# Tuning a nanobody against a MarR family regulator

The target is a MarR family transcriptional regulator from Halalkalicoccus.

Target sequence: MSDPVELGCELLEHCEDEALELSAAVDRLETVTTDPHLTREILDTAEKRGIITREDGLIRPRRGAFVSFESEVVTKEGEFSCRRCGAGLSTGHFIRFESGEHGPFGSSCVRKVTGRE

Starting nanobody, numbered sequentially along the chain: QVQLVESGGGLVQPGGSLRLSCAASGFTLSSYWLAWFRQAPGKEREGVSWLGRRTGRATYVDSVKDRFTISRHNANNTVYLQMNMLKPEDTAIYYCAALDILRFLEYDGDGDYWGQGTQVTVSS

All structures and binding outcomes here are computed predictions, not laboratory measurements.

## Round 1: L105S

The starting nanobody is the first incumbent. Its L105, in CDR3, rests against target T39, R40 and L43, and L105S replaces it with a small, polar serine.

This mutation is predicted to impair binding severely, so leucine stays. The variant cannot be placed reliably on the target, leaving no new contacts to interpret. Serine probably lacks the nonpolar bulk to cover this face of the target helix.

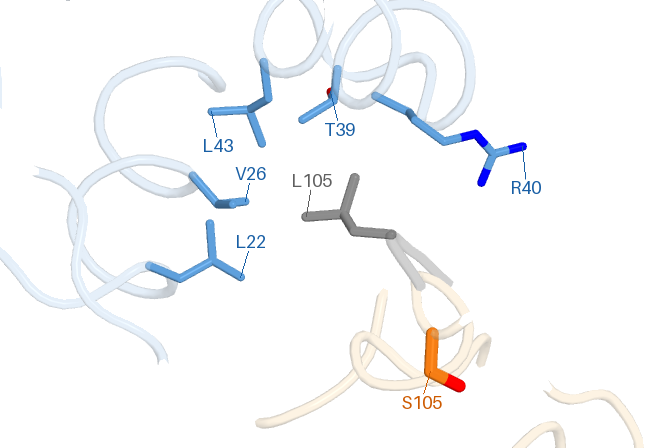
L105S overlaid on the incumbent's pose, with the old side chain gray, the new one orange, and target L22, V26, T39, R40 and L43 blue. These views use one predicted model apiece and draw its polar contacts as dashes; a bond that most other predictions lack is treated as absent in the text.

## Round 2: R57N

In CDR2, binder R57 lies against target R83, bringing two positive charges together. R57N substitutes a shorter, neutral amide.

The change is predicted to improve binding, and the variant becomes the incumbent. N57 hydrogen bonds to the backbone of target E30 and R83. The benefit may come both from relieving charge repulsion and from supplying a polar group that fits the target's exposed main chain.

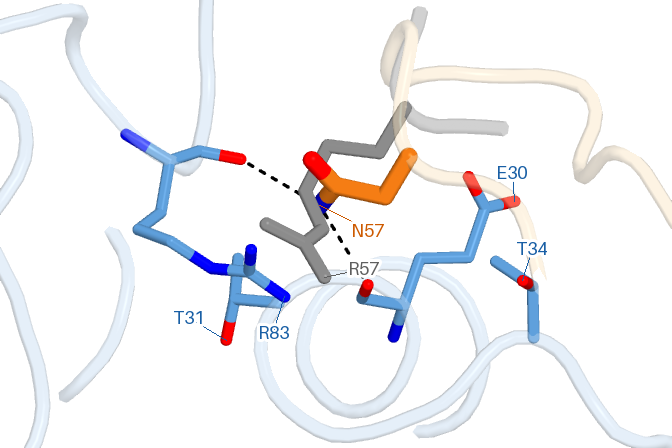
R57N beside target E30, T31, T34 and R83.

## Round 3: L102V

L102V shortens a hydrophobic CDR3 side chain that touches target L22 and S23.

Predicted binding is essentially unchanged, and the incumbent keeps leucine. V102 reaches the same target residues. Elsewhere, binder E106 gains contact with target L22, while binder N57 loses its bond to target R83 and binder I101 leaves target P36. Valine seems able to do much the same local job as leucine.

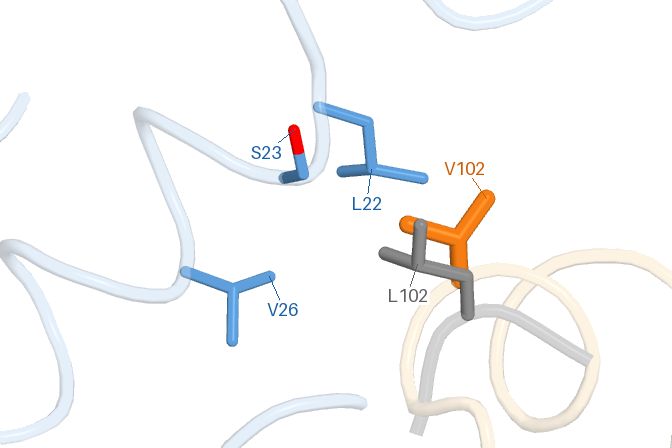
L102V with target L22, S23 and V26.

## Round 4: N57G

Binder N57 bonds to the main chain of target E30 and R83. N57G removes its side chain altogether.

Glycine is predicted to impair binding and is not kept. It only grazes target T34, and nearby binder T55 loses a hydrogen bond to target E30 and shifts its packing from R84 to T31. Avoiding a positive charge at position 57 is apparently not enough: the amide's bonds seem to contribute too.

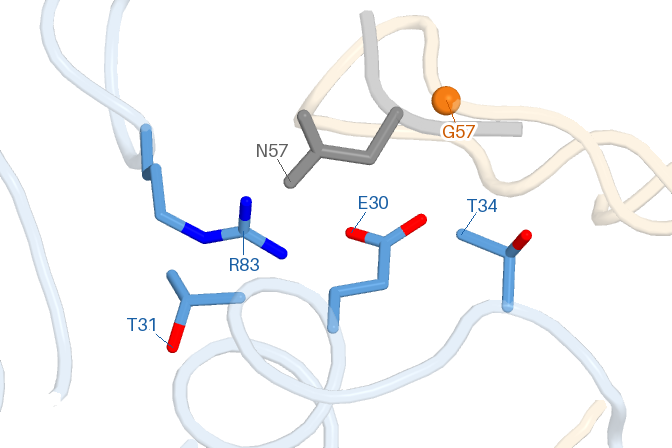
N57G near target E30, T31, T34 and R83.

## Round 5: R54I

Binder R54, in CDR2, forms a salt bridge with target D27 and leans on D27 and E30, but also sits near the target's positive R84. Its backbone bonds to E30. R54I introduces a branched hydrocarbon.

The prediction is impaired binding, so the incumbent stands. I54 retains the D27 packing and the backbone bond, but the salt bridge disappears, as do bonds from binder W33 and N57 to target E30. Relief from repulsion probably fails to repay these losses when no new contact is added.

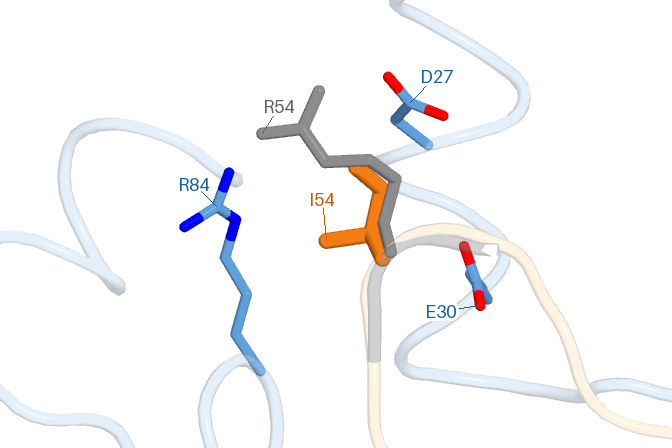
R54I among target D27, E30 and R84.

## Round 6: N57A

N57A leaves just a methyl group where the binder's amide bonds to the backbone of target E30 and R83.

This substitution is predicted to impair binding and is set aside. A57 touches target E30, and binder W33, W50 and R53 pick up contacts, while binder T59 loses a bond to the backbone of target D35. The scattered gains appear to be worth less than the well-placed hydrogen bonds given up.

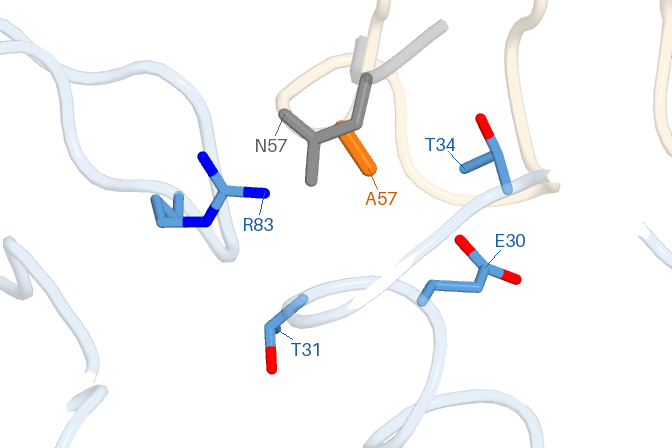
N57A with target E30, T31, T34 and R83.

## Round 7: T59E

Binder T59, in CDR2, lies along a target loop, hydrogen bonding to T34 and the backbone of D35 and also resting on D35. T59E makes it longer and negatively charged.

Threonine stays, because the mutation is predicted to impair binding. E59 still bonds to target T34, but the other loop contacts vanish. Binder W50 also leaves target P36, and binder T55 loses its bonds to target E30. Glutamate may be too long for this close fit, and the target's acidic D35 may repel it.

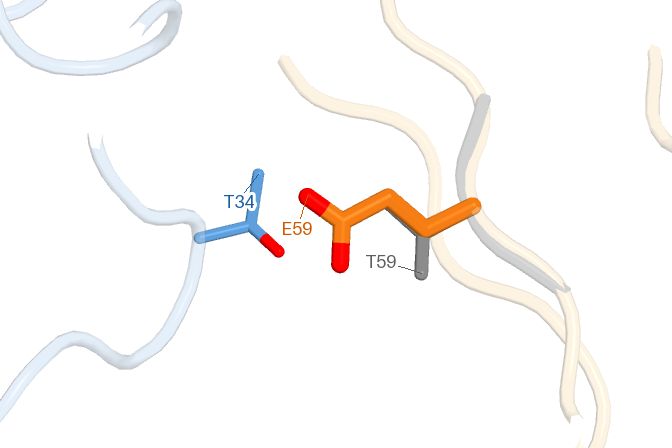
T59E beside target T34, with the old binder overlaid on the new pose.

## Round 8: F104M

In CDR3, binder F104 nestles against target P36, H37 and R40, and its backbone bonds to R40. F104M trades the ring for a flexible, nonpolar chain.

The trade is predicted to impair binding and is dropped. M104 keeps the backbone bond but packs against only P36, which binder L99 no longer touches. Hydrophobicity alone seems insufficient here, as a broad, flat ring can cover surface that a thin chain misses.

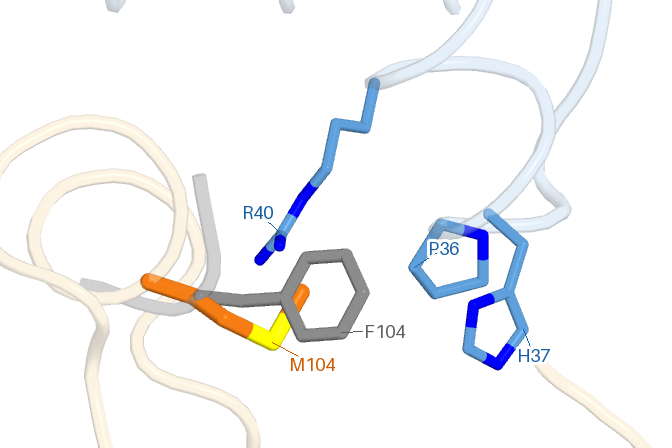
F104M against target P36, H37 and R40.

## Round 9: F104N

F104N puts a short, polar amide in place of the same binder ring, which covers target P36, H37 and R40.

Binding is predicted to be greatly impaired, and phenylalanine remains. N104 retains only the backbone bond to target R40, and binder L99 again loses target P36. The order of phenylalanine, then methionine, then asparagine follows the extent of their packing, suggesting that nonpolar coverage is what matters at this position.

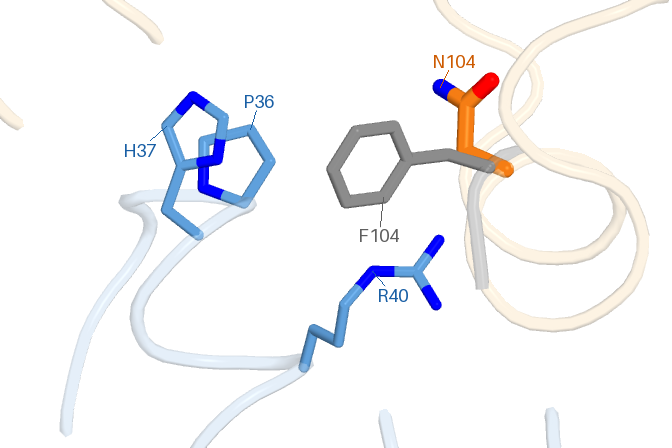
F104N with target P36, H37 and R40.

## Round 10: N57V

With N57V, a branched, nonpolar side chain replaces the binder amide that bonds to the main chain of target E30 and R83.

Valine is predicted to impair binding, leaving the incumbent in place. V57 touches target T34 and R83 without hydrogen bonding. Binder W50 and R54 adjust their contacts, and binder T55 loses its bonds to target E30. Filling roughly the same space apparently cannot replace the amide's polar interactions.

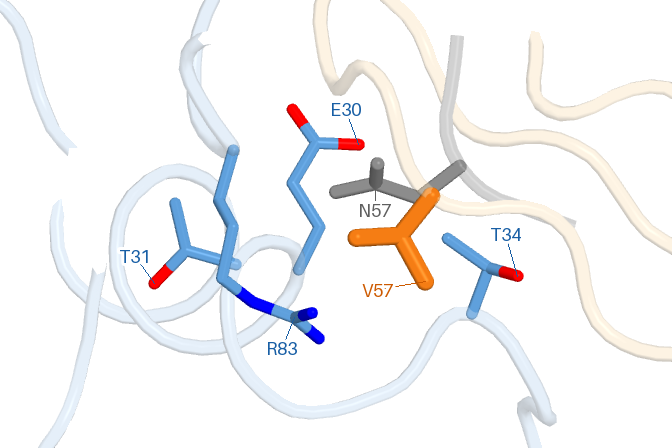
N57V near target E30, T31, T34 and R83.

## Round 11: R54F

Binder R54 pairs with target D27, contacts E30 and lies close to the like charge of target R84. R54F exchanges it for a neutral aromatic ring.

The exchange is predicted to improve binding, so R54F joins R57N in the incumbent. F54 packs against both D27 and R84 and preserves the backbone bond to E30. Like isoleucine, it gives up the salt bridge, but it also turns a repelling neighbour into a packing partner. That difference plausibly tips the balance, since aromatic faces sit well against arginine.

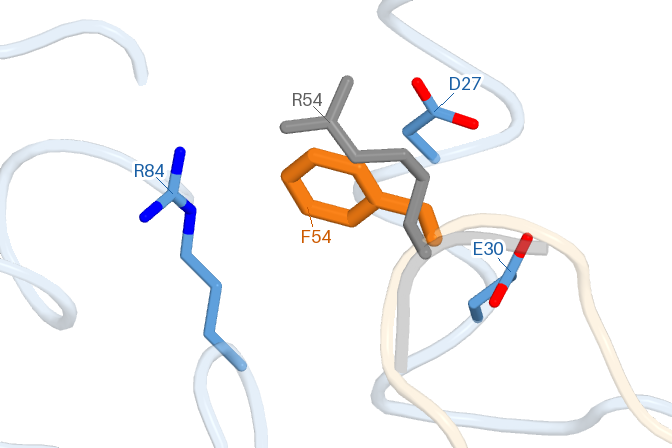
R54F among target D27, E30 and R84.

## Round 12: T59Y

In the current incumbent, binder T59 hydrogen bonds to target T34 through both its backbone and its side chain. T59Y keeps a hydroxyl but moves it to the end of a large ring.

The mutation is predicted to impair binding and is discarded. Y59 keeps the backbone bond and rests on target D35, and binder N57 gains a backbone bond to T34. Threonine's side-chain bonds are lost, however, probably because tyrosine holds its hydroxyl too far out.

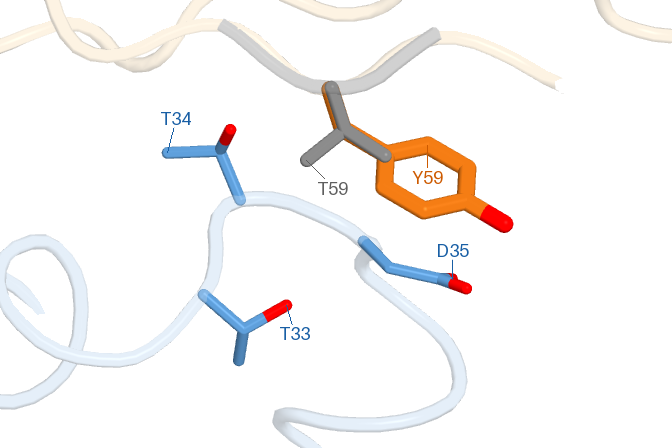
T59Y alongside target T33, T34 and D35.

## Round 13: W33V

Binder W33, in CDR1, hydrogen bonds to target E30 and spreads over E30, T34 and P36. W33V makes this side chain much smaller.

Predicted binding improves, and W33V is carried forward with R54F and R57N. V33 touches only target P36, but binder W50 gains packing against target T34 and D35 and a backbone bond to T34. Binder D108 loses its salt bridge to target R40. Removing one bulky ring may let W50 settle closer to the target loop, so a residue rich in contacts can still be worth changing.

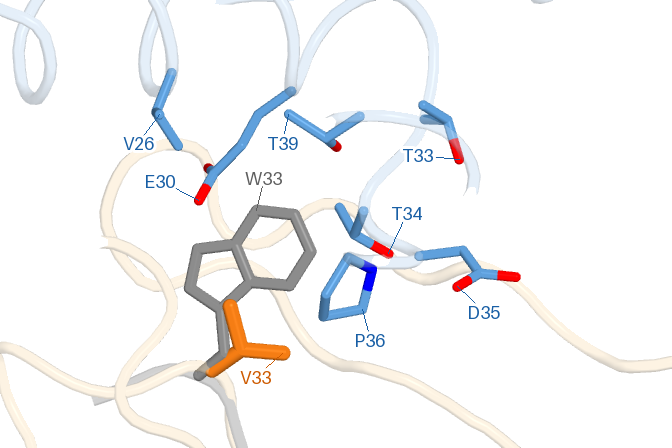
W33V with target V26, E30, T34, D35 and P36.

## Round 14: L105Y

Binder L105 now contacts target L22, T39, R40 and L43, and its backbone bonds to the target's own R54. L105Y introduces a larger, rigid side chain with a polar tip.

Tyrosine is predicted to impair binding sharply and is rejected. Y105 keeps T39 and R40 but meets target V26 and P36 instead of L22, L43 and R54. Binder V33, I101 and Y107 also lose contacts. Taken with the serine result, this suggests a site that needs leucine's shape as well as its hydrophobicity.

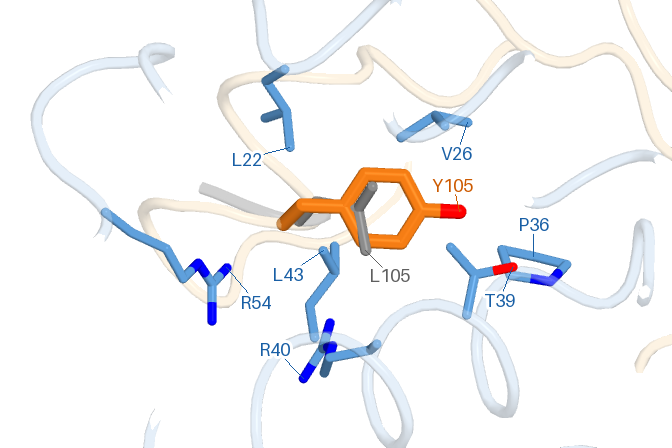
L105Y amid target L22, V26, P36, T39, R40, L43 and R54.

## Round 15: A58R

Binder A58, in CDR2, makes only glancing contact with target T34. A58R adds a long, positive side chain.

Arginine is predicted to impair binding here, so alanine is retained. R58 engages the target no more than alanine does. Farther away, binder D108 regains its salt bridge to target R40, binder Y107 loses contacts with target R40 and D44, and binder R53 loses a bond to target S23. The local contacts do not explain the result.

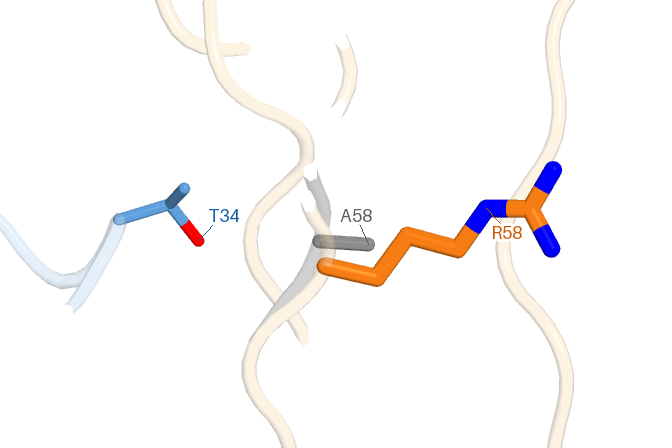
A58R near target T34.

## Round 16: F54Y

F54Y adds a hydroxyl to the binder ring that lies against target D27 and R84.

The addition is predicted to impair binding, and the incumbent holds. Y54 keeps the D27 contact and the backbone bond to target E30, but hydrogen bonds to R84 instead of packing against it. Binder Y107 again loses contacts with target R40 and D44 as binder D108 regains its salt bridge. A new hydrogen bond must compete with water and may be worth less than the packing it replaces.

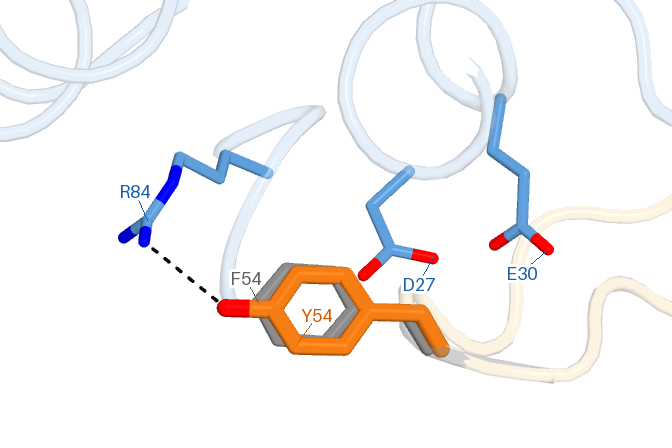
F54Y with target D27, E30 and R84.

## Round 17: N57F

N57F places an aromatic ring where binder N57 bonds to the backbone of target E30 and R83.

Impaired binding is predicted, and asparagine stays. F57 lies against R83 but cannot make those hydrogen bonds. Although phenylalanine suits the arginine beside position 54, position 57 seems to gain more from bonding to the target's main chain.

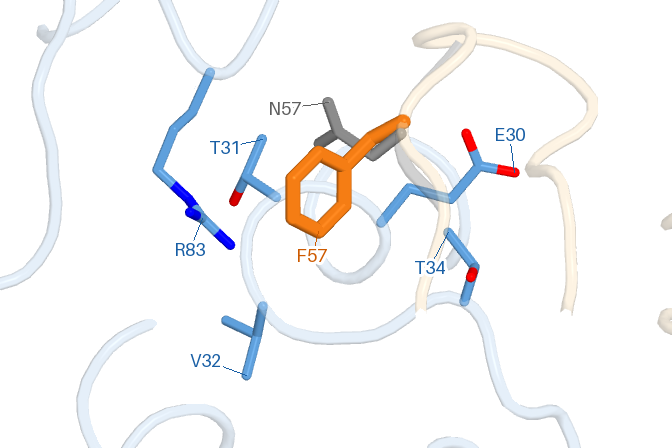
N57F beside target E30, T31, V32, T34 and R83.

## Round 18: G52M

Binder G52, in CDR2, only brushes target E30 and T34. G52M gives it a long, nonpolar side chain.

This mutation is predicted to impair binding drastically and is not adopted. No dependable model of the complex emerges, so the cause is uncertain. There may be no room for methionine, or the loop may rely on glycine's backbone flexibility.

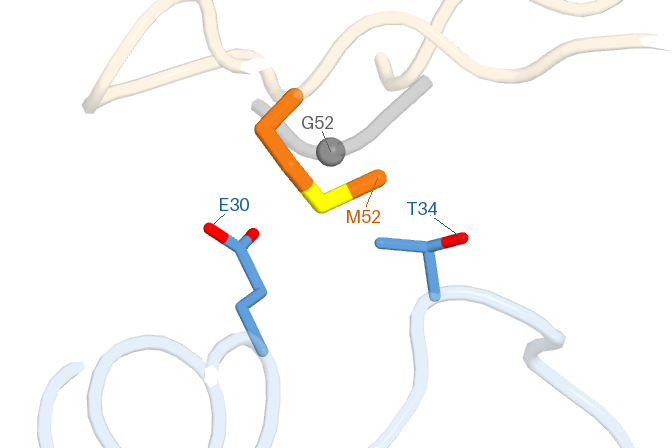
G52M with target E30 and T34.

## The resulting design

The best design carries W33V, R54F and R57N. It is predicted to bind far better than the starting nanobody, and its interface is modelled with confidence.

Final sequence: QVQLVESGGGLVQPGGSLRLSCAASGFTLSSYVLAWFRQAPGKEREGVSWLGRFTGNATYVDSVKDRFTISRHNANNTVYLQMNMLKPEDTAIYYCAALDILRFLEYDGDGDYWGQGTQVTVSS

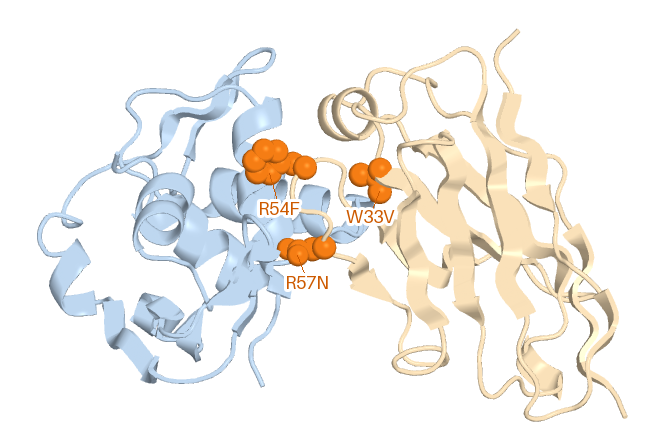
The final complex, with the target pale blue, the binder pale orange and the side chains that differ from the start as orange spheres.

## What this target wants from a binder

In CDR3, the predictions favor closely fitting nonpolar side chains against the target's helices. Binder position 104 prefers an aromatic ring over target P36, H37 and R40, and position 105 prefers leucine among target L22, T39, R40 and L43. Position 102 accepts either leucine or valine.

In CDR2, they favor short polar groups: binder N57 for the backbone of target E30 and R83, and binder T59 for target T34. Position 54 does best with phenylalanine against target D27 and R84. Binder R53 and T55 also engage target D27 and E30, respectively, though neither is tested by mutation. In CDR1, a compact valine at position 33 appears to help binder W50 meet the target's T34 to P36 stretch.

The predictions disfavor arginine at binder positions 54 and 57, beside target R84 and R83, but the replacement needs suitable contacts of its own. They also argue against small polar residues at 104 or 105, tyrosine at 54 or 105, and long or bulky side chains at 52, 58 and 59.